# Nanobody variants against an acidic helix of a STAS/SEC14 protein

An aspartate sits at the centre of this site, on a helix that mixes acidic side chains with tryptophans. The target is a STAS/SEC14 domain-containing protein from Archangiaceae, and the binder is a 115-residue nanobody.

Target sequence: MEDALWPLLTVRFGAGLSGETFDAYLDWRTEWLQRCEPHVSIIDARAVPIRVAPYRQRYIDWLREHECALREWMIGSAYVLNSPEGHMLASLIRHGASLHTPFVVTPTLPDAARWAAEQFQERGLGEAARRVRAHYALPTS

Starting nanobody: QLQLVESGGGLVQAGGSMRLSCAASRNIAFLYVGWHRQAPGKQRELVAKILYLFTEYADSVKGRFTISRDNTKNTVYLQMNSLKVEDTAVYYCAAYRLHRGEEYWGQGTQVTVSS

Structure prediction before any mutation:
Amino acid sequence: MEDALWPLLTVRFGAGLSGETFDAYLDWRTEWLQRCEPHVSIIDARAVPIRVAPYRQRYIDWLREHECALREWMIGSAYVLNSPEGHMLASLIRHGASLHTPFVVTPTLPDAARWAAEQFQERGLGEAARRVRAHYALPTS
Amino acid sequence: QLQLVESGGGLVQAGGSMRLSCAASRNIAFLYVGWHRQAPGKQRELVAKILYLFTEYADSVKGRFTISRDNTKNTVYLQMNSLKVEDTAVYYCAAYRLHRGEEYWGQGTQVTVSS
């Protein structure tokens, strides 16, 4: 869980993912959401084993439960997945969570970061975009 | 189902130090845990909180108070240094599952700072 580039939030899930660590992640997201500030989230799920698919449904449920606040404060989300599961996740978000904010599925973390910087630029958050591009060594413009 | 028991409160002179303990009935390493205080006639206020390695303090105690956790004992501490009369309050330990709106509170421990 990384907040050093706020208003960018980043999480990278690994093989150590558990029910307890996932609940802590949702609490962390909920606290940031309660600050009522525009932000982008990157969720890197490339290392999540298939047997943890139930955390995906709990995430979708969390999105539904916080829909009003997410609509107001979440500029968008980028999901880092490099497998066929990316299409399934996109369908679950659209239909299961009824998410109305922009999102993207990308194969790499730099691609997600580039998309996040573009979202910040489009909303007049140029300093946030610059910090993200600098951190990920992305081309300017 | 989660029980929190504060200890370590009492009477201390201004400028002194005191350590509060919050013992939990089960593992709280993955919950938000906070110390709150309520002075007579005032609203309860957050003093310090911890989640994982993330800590946050009220401005009035920053640099004087330190929150810490011993995960082997299911215990969270509040080290209070350079105590002032204004720190006199009942101190409460609380644990939170924020995304579910769940709160668990201890019964409180009195801290009295005399001049």

Numbering is sequential along each chain and follows no antibody scheme. The central aspartate is target D27, which the nanobody meets with CDR1 and CDR3, while CDR2 lies by target W28 and E31. All structures and binding outcomes here are computational estimates, and none has been measured.

## Trial 1: H99T

Binder H99, in CDR3, hydrogen-bonds to target D23 and D27 and rests against L26. Applied to the starting design, H99T is predicted to be highly detrimental to binding. The variant has no reliable modelled placement, perhaps because threonine is too short to span the aspartates.

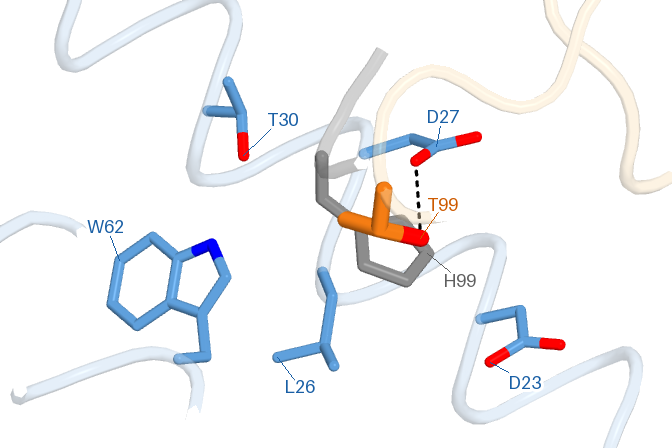
H99T beside target D23, L26, D27 and W62, with the old side chain gray, the new one orange and target residues blue. Each close-up shows one of several predicted models, with close polar atoms joined by dashes; the description keeps to bonds found in a majority of the models.

## Trial 2: Y52L

Binder Y52, in CDR2, touches target M1. Relative to the running best, Y52L makes the nanobody a far better predicted binder, and it is carried forward. Leucine keeps that contact and adds target A24, suggesting that a compact aliphatic side chain settles against the helix more easily than a ring.

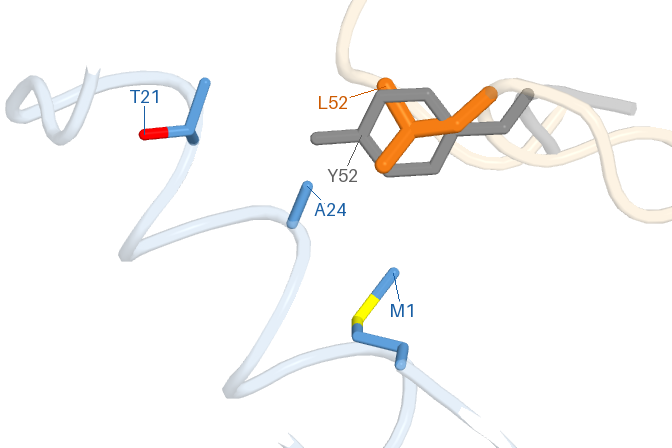
Y52L with target M1, T21 and A24.

## Trial 3: F30N

Binder F30, in CDR1, lies against target E20 and T21. As a result of F30N, predicted affinity is lost. Asparagine retains only target E20, so the smaller, polar group probably covers this end of the helix less well.

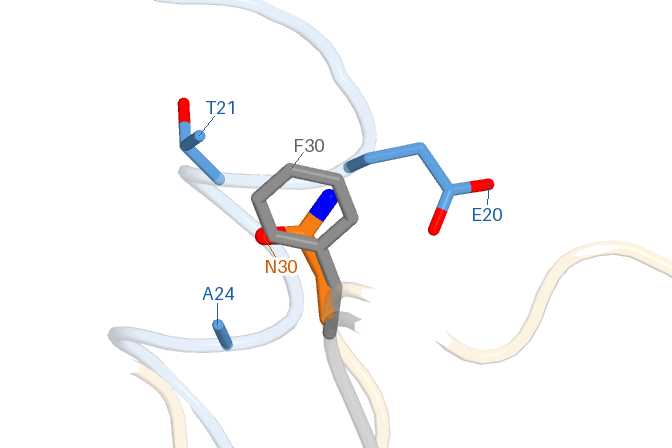
F30N with target E20, T21 and A24.

## Trial 4: L98H

Binder L98, in CDR3, nestles among target D27, T30 and E31, its backbone hydrogen-bonded to D27. L98H is predicted to harm binding severely. No dependable arrangement of the complex emerges, and a flat, polar ring may be a poor fit where branched leucine sits.

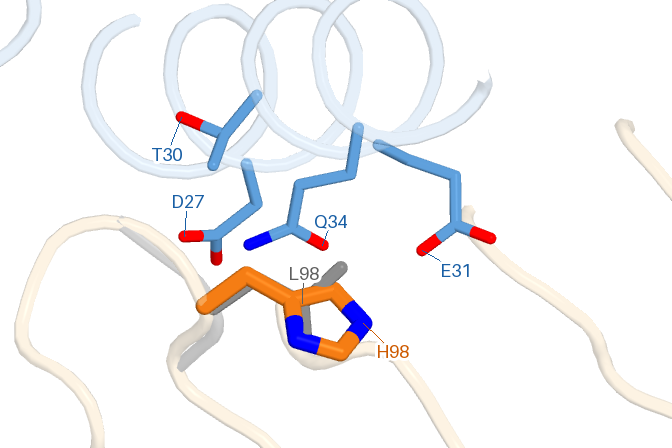
L98H with target D27, T30, E31 and Q34.

## Trial 5: R97K

Binder R97, in CDR3, forms salt bridges with target D23 and D27. Compared with the running best, R97K gives a far poorer predicted binder, which cannot be placed with confidence. Lysine keeps the charge, so arginine's reach and broad hydrogen-bonding head likely matter too.

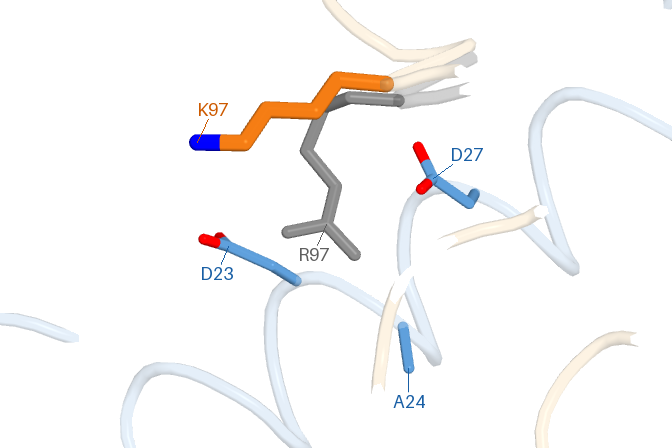
R97K with target D23, A24 and D27.

## Trial 6: L98R

L98R puts a positive charge where the binder's leucine meets target D27, T30 and E31. Much of the computed affinity is lost. Arginine keeps the backbone hydrogen bond and pairs with target E31, but binder R97 loses its salt bridge to target D23, and binder L52 leaves target A24. The new ion pair apparently fails to repay the disturbance around it.

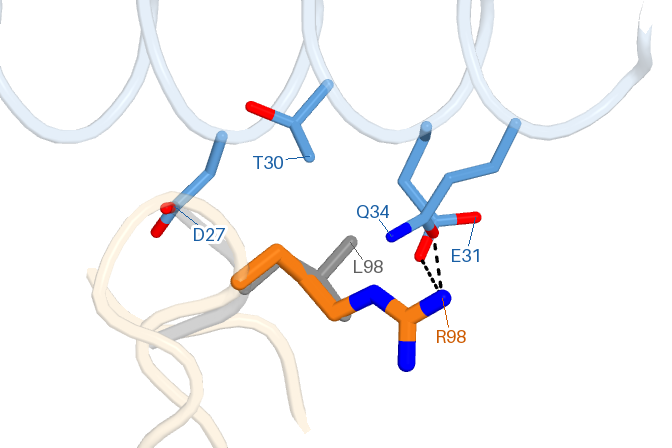
L98R with target D27, T30, E31 and Q34.

## Trial 7: R97K and H99S

Binder R97 and H99 both engage target D23 and D27, and in the running best the histidine also touches target L26 and W62. Together, R97K and H99S are predicted to be very damaging to binding, leaving no trustworthy model of the interface. R97K already does this alone, so the serine's share is unknown.

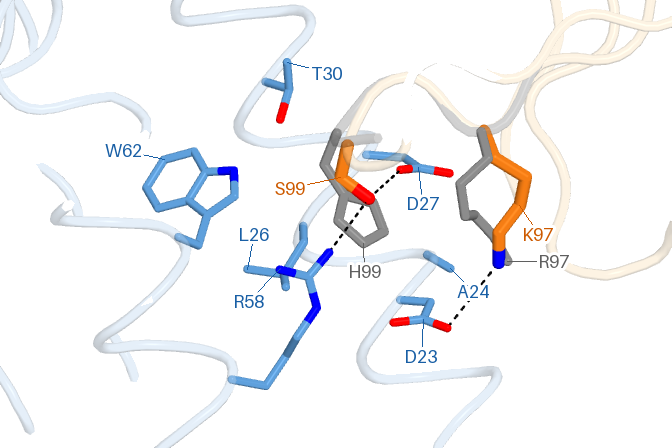
R97K and H99S with target D23, L26, D27 and W62.

## Trial 8: Y32N

Binder Y32, in CDR1, lays its ring across target D27 and E31. Y32N makes the nanobody a much poorer predicted binder than the running best. Its position on the target becomes uncertain, plausibly because asparagine cannot replace the ring's packing surface.

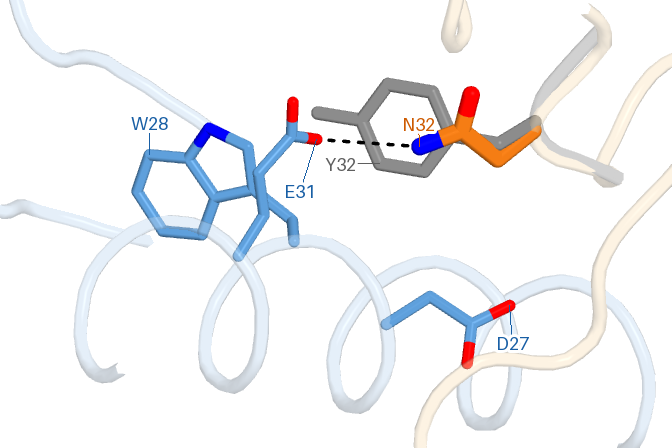
Y32N with target D27, W28 and E31.

## Trial 9: Y32H and L52F

Binder Y32 covers target D27 and E31, while binder L52 touches target M1 and A24. With Y32H and L52F, modelled affinity falls steeply. Both positions keep their contacts, with histidine adding a hydrogen bond to target E31 and phenylalanine reaching target W28. Packing shifts nearby, however, and salt bridges disappear between binder E56 and target R35 and between binder R97 and target D23. Those losses may outweigh the gains, though neither mutation can be blamed alone.

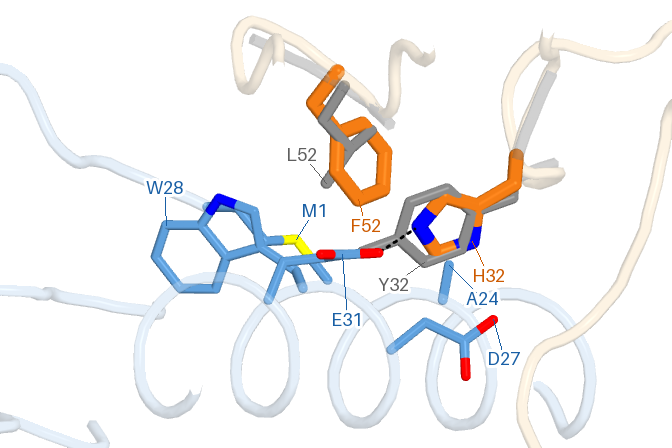
Y32H and L52F with target M1, A24, D27, W28 and E31, the old binder laid onto the new pose.

## Trial 10: H99T

H99T is now made on the design carrying Y52L, where binder H99 contacts target D23, L26, D27 and W62. The mutation is again predicted to be strongly detrimental to binding. No convincing complex results, suggesting that the improved CDR2 cannot make up for the missing histidine.

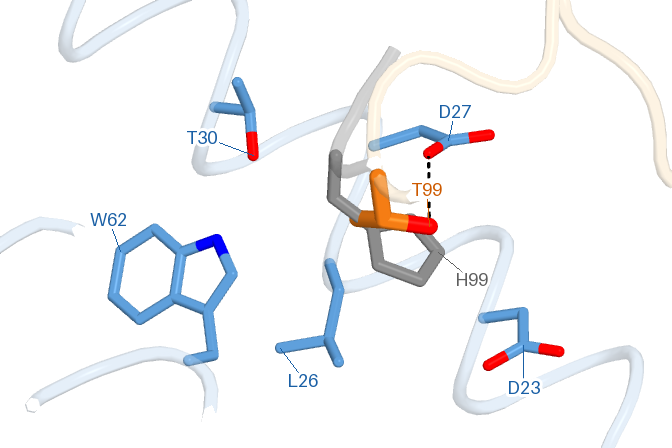
H99T with target D23, L26, D27, T30 and W62.

## Trial 11: L51F and E56R

In CDR2, binder L51 leans on target W28, and binder E56 pairs with target R35 while lying near the like-charged E31. Relative to the running best, L51F with E56R yields a far weaker predicted binder. Phenylalanine spreads over target A24, D27, W28 and E31, and arginine forms a salt bridge with E31. Among other shifts, binder L98 loses its backbone hydrogen bond to target D27. Extra bulk in CDR2 may displace CDR3, but the mutations' effects cannot be separated.

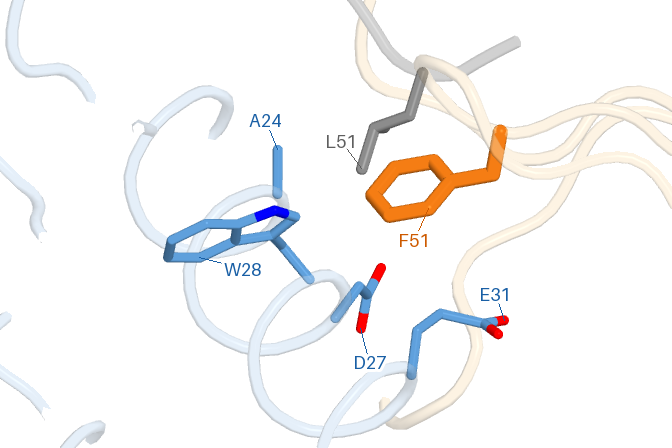
L51F with target A24, D27, W28 and E31.

## Trial 12: Y32F and R100K

Binder Y32 rests on target D27 and E31, and binder R100, in CDR3, sits near the like-charged target R58. As a result of Y32F and R100K, predicted affinity is gained, and both are carried forward. Phenylalanine preserves the ring's contacts, while lysine has no persistent partner. Binder L52 loses target A24, and binder F54 loses target M1. The gain could come from reduced charge repulsion, from shedding a hydroxyl that is costly to bury, or from both.

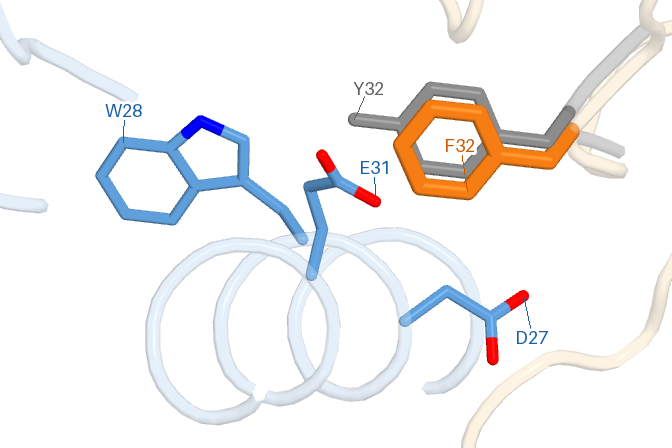
Y32F with target D27, W28 and E31.

## Trial 13: F54S

In the running best, binder F54 in CDR2 lies against target W28, E31 and W32. F54S is predicted to be detrimental to binding. Serine makes no lasting contact, and binder F32 and H99 lose their packing against target D27. Uncovering the tryptophans probably accounts for part of the cost.

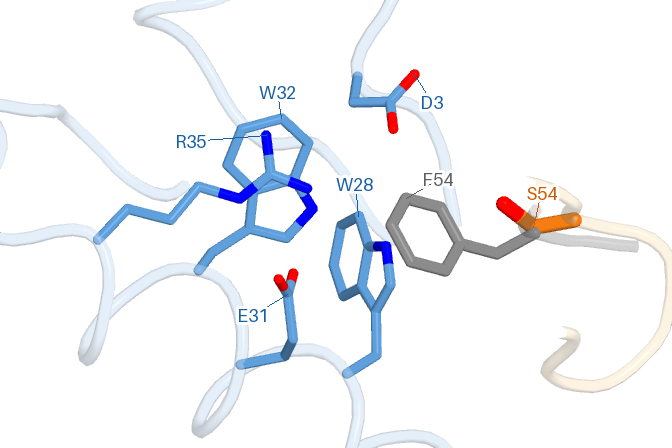
F54S with target W28, E31, W32 and R35.

## Trial 14: L51W

Binder L51 now fits against target A24, D27 and W28. L51W makes the nanobody a far poorer predicted binder than the running best, with no well-defined placement. The indole is likely too large for a position this close to the helix.

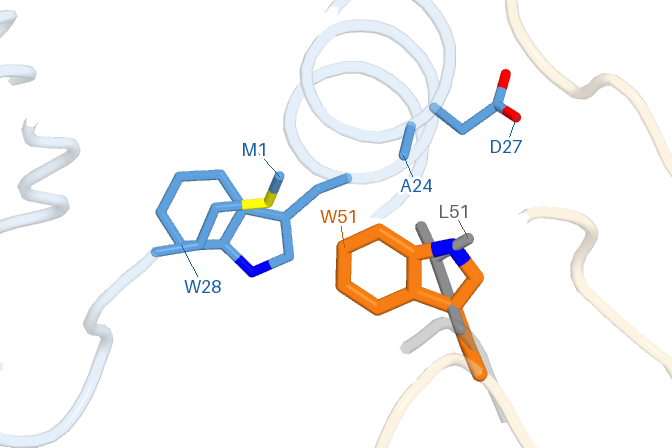
L51W with target M1, A24, D27 and W28.

## Trial 15: L98Y

L98Y brings a phenol ring to the binder position facing target D27, T30 and E31. Expected affinity drops sharply. Tyrosine keeps leucine's contacts, so these do not explain the result. Although some packing is gained elsewhere, binder H99 loses packing against target D27 and W62, and binder F30 leaves target T21, hinting that the larger residue shifts the interface.

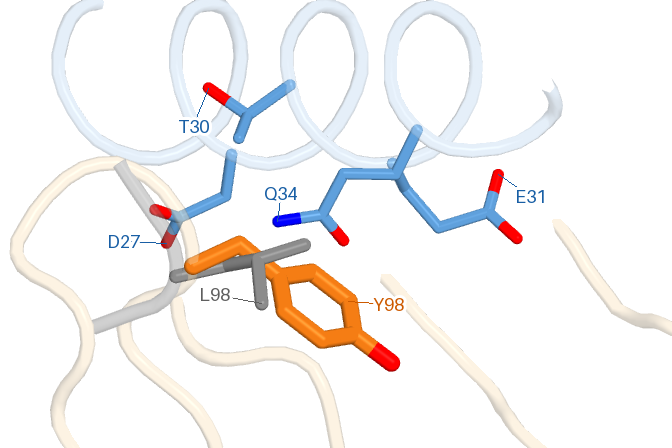
L98Y with target D27, T30, E31 and Q34.

## Trial 16: H99F

Binder H99 hydrogen-bonds to target D23 and D27 while touching L26 and W62. Applied to this binder, H99F is predicted to impair binding greatly, and the bound arrangement is left unresolved. Phenylalanine offers a ring without hydrogen-bonding atoms, so the position seems to need histidine's polarity as well as its shape.

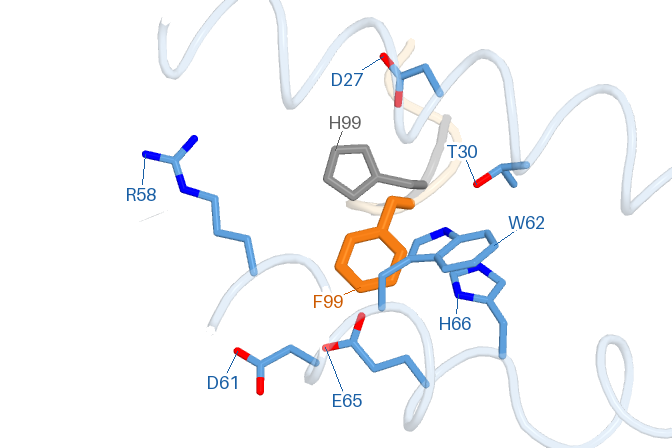
H99F with target D27, T30, W62, E65 and H66, the variant laid onto the earlier design's pose.

## Trial 17: R97S

Binder R97 lies along target D23 and D27 and pairs with their charges. Against the running best, R97S gives a much poorer predicted binder. No reliable complex is obtained, presumably because serine has neither the charge nor the length to engage the aspartates.

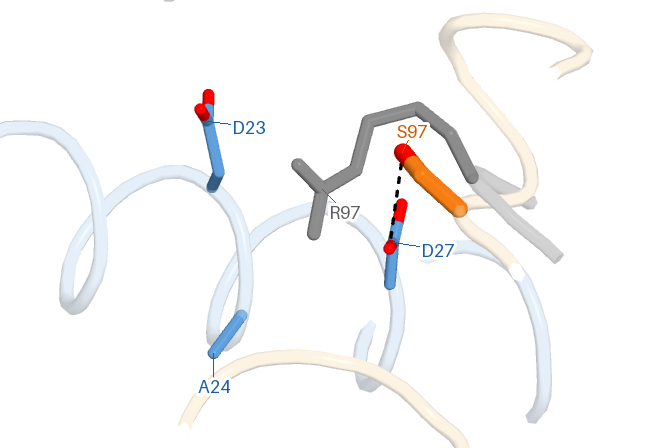
R97S with target D23, A24 and D27.

## Trial 18: E56I

Binder E56 forms a salt bridge with target R35. With E56I, predicted affinity rises, and the mutation is kept. Isoleucine gives up the ion pair and rests against target E31. Nonpolar packing and less negative charge beside an acidic helix may be worth more than that salt bridge.

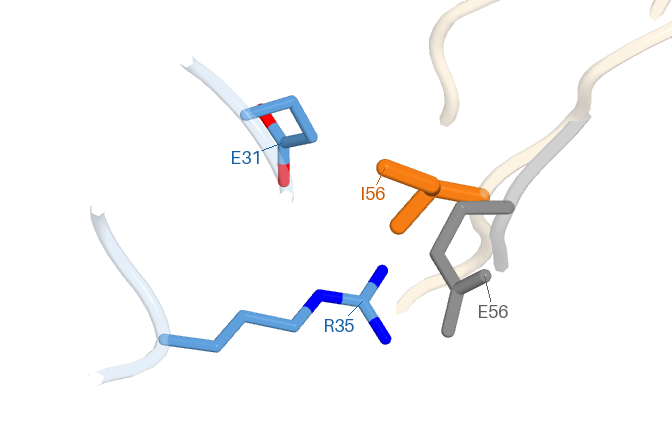
E56I with target E31 and R35.

## The resulting design

The overall best carries Y32F, Y52L, E56I and R100K. It is predicted to bind far better than the start, with a confidently modelled interface.

Final nanobody: QLQLVESGGGLVQAGGSMRLSCAASRNIAFLFVGWHRQAPGKQRELVAKILLLFTIYADSVKGRFTISRDNTKNTVYLQMNSLKVEDTAVYYCAAYRLHKGEEYWGQGTQVTVSS

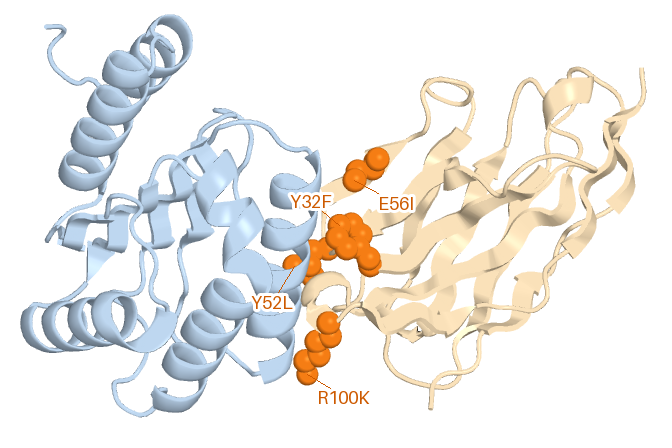
The whole final complex, with the target pale blue, the binder pale orange and the side chains that differ from the start as orange spheres.

## What this target wants from a binder

The predictions favor an intact binder R97, L98 and H99 gathered around target D27. Arginine supplies salt bridges to target D23 and D27, leucine provides close packing and a backbone hydrogen bond, and histidine combines hydrogen bonds with contact to target L26 and W62. Every replacement tried in this stretch is heavily penalized, even lysine for arginine.

Around that core, they favor nonpolar side chains of suitable size: phenylalanine at binder positions 30 and 54, leucine at 51 and 52, and isoleucine at 56. Leucine at 52 brings a large predicted gain yet has no steady contact in the final model, so removing tyrosine may be what counts. Binder F32 and K100 are supported only as a pair, and binder K49, which pairs with target E31, is never varied.

The predictions argue against small polar residues at binder positions 30, 32 and 54, tryptophan at 51, and rings or arginine at 98. New contacts are a poor guide by themselves, since several variants add them while loosening CDR3's hold on the target's aspartates and are predicted to bind much less well.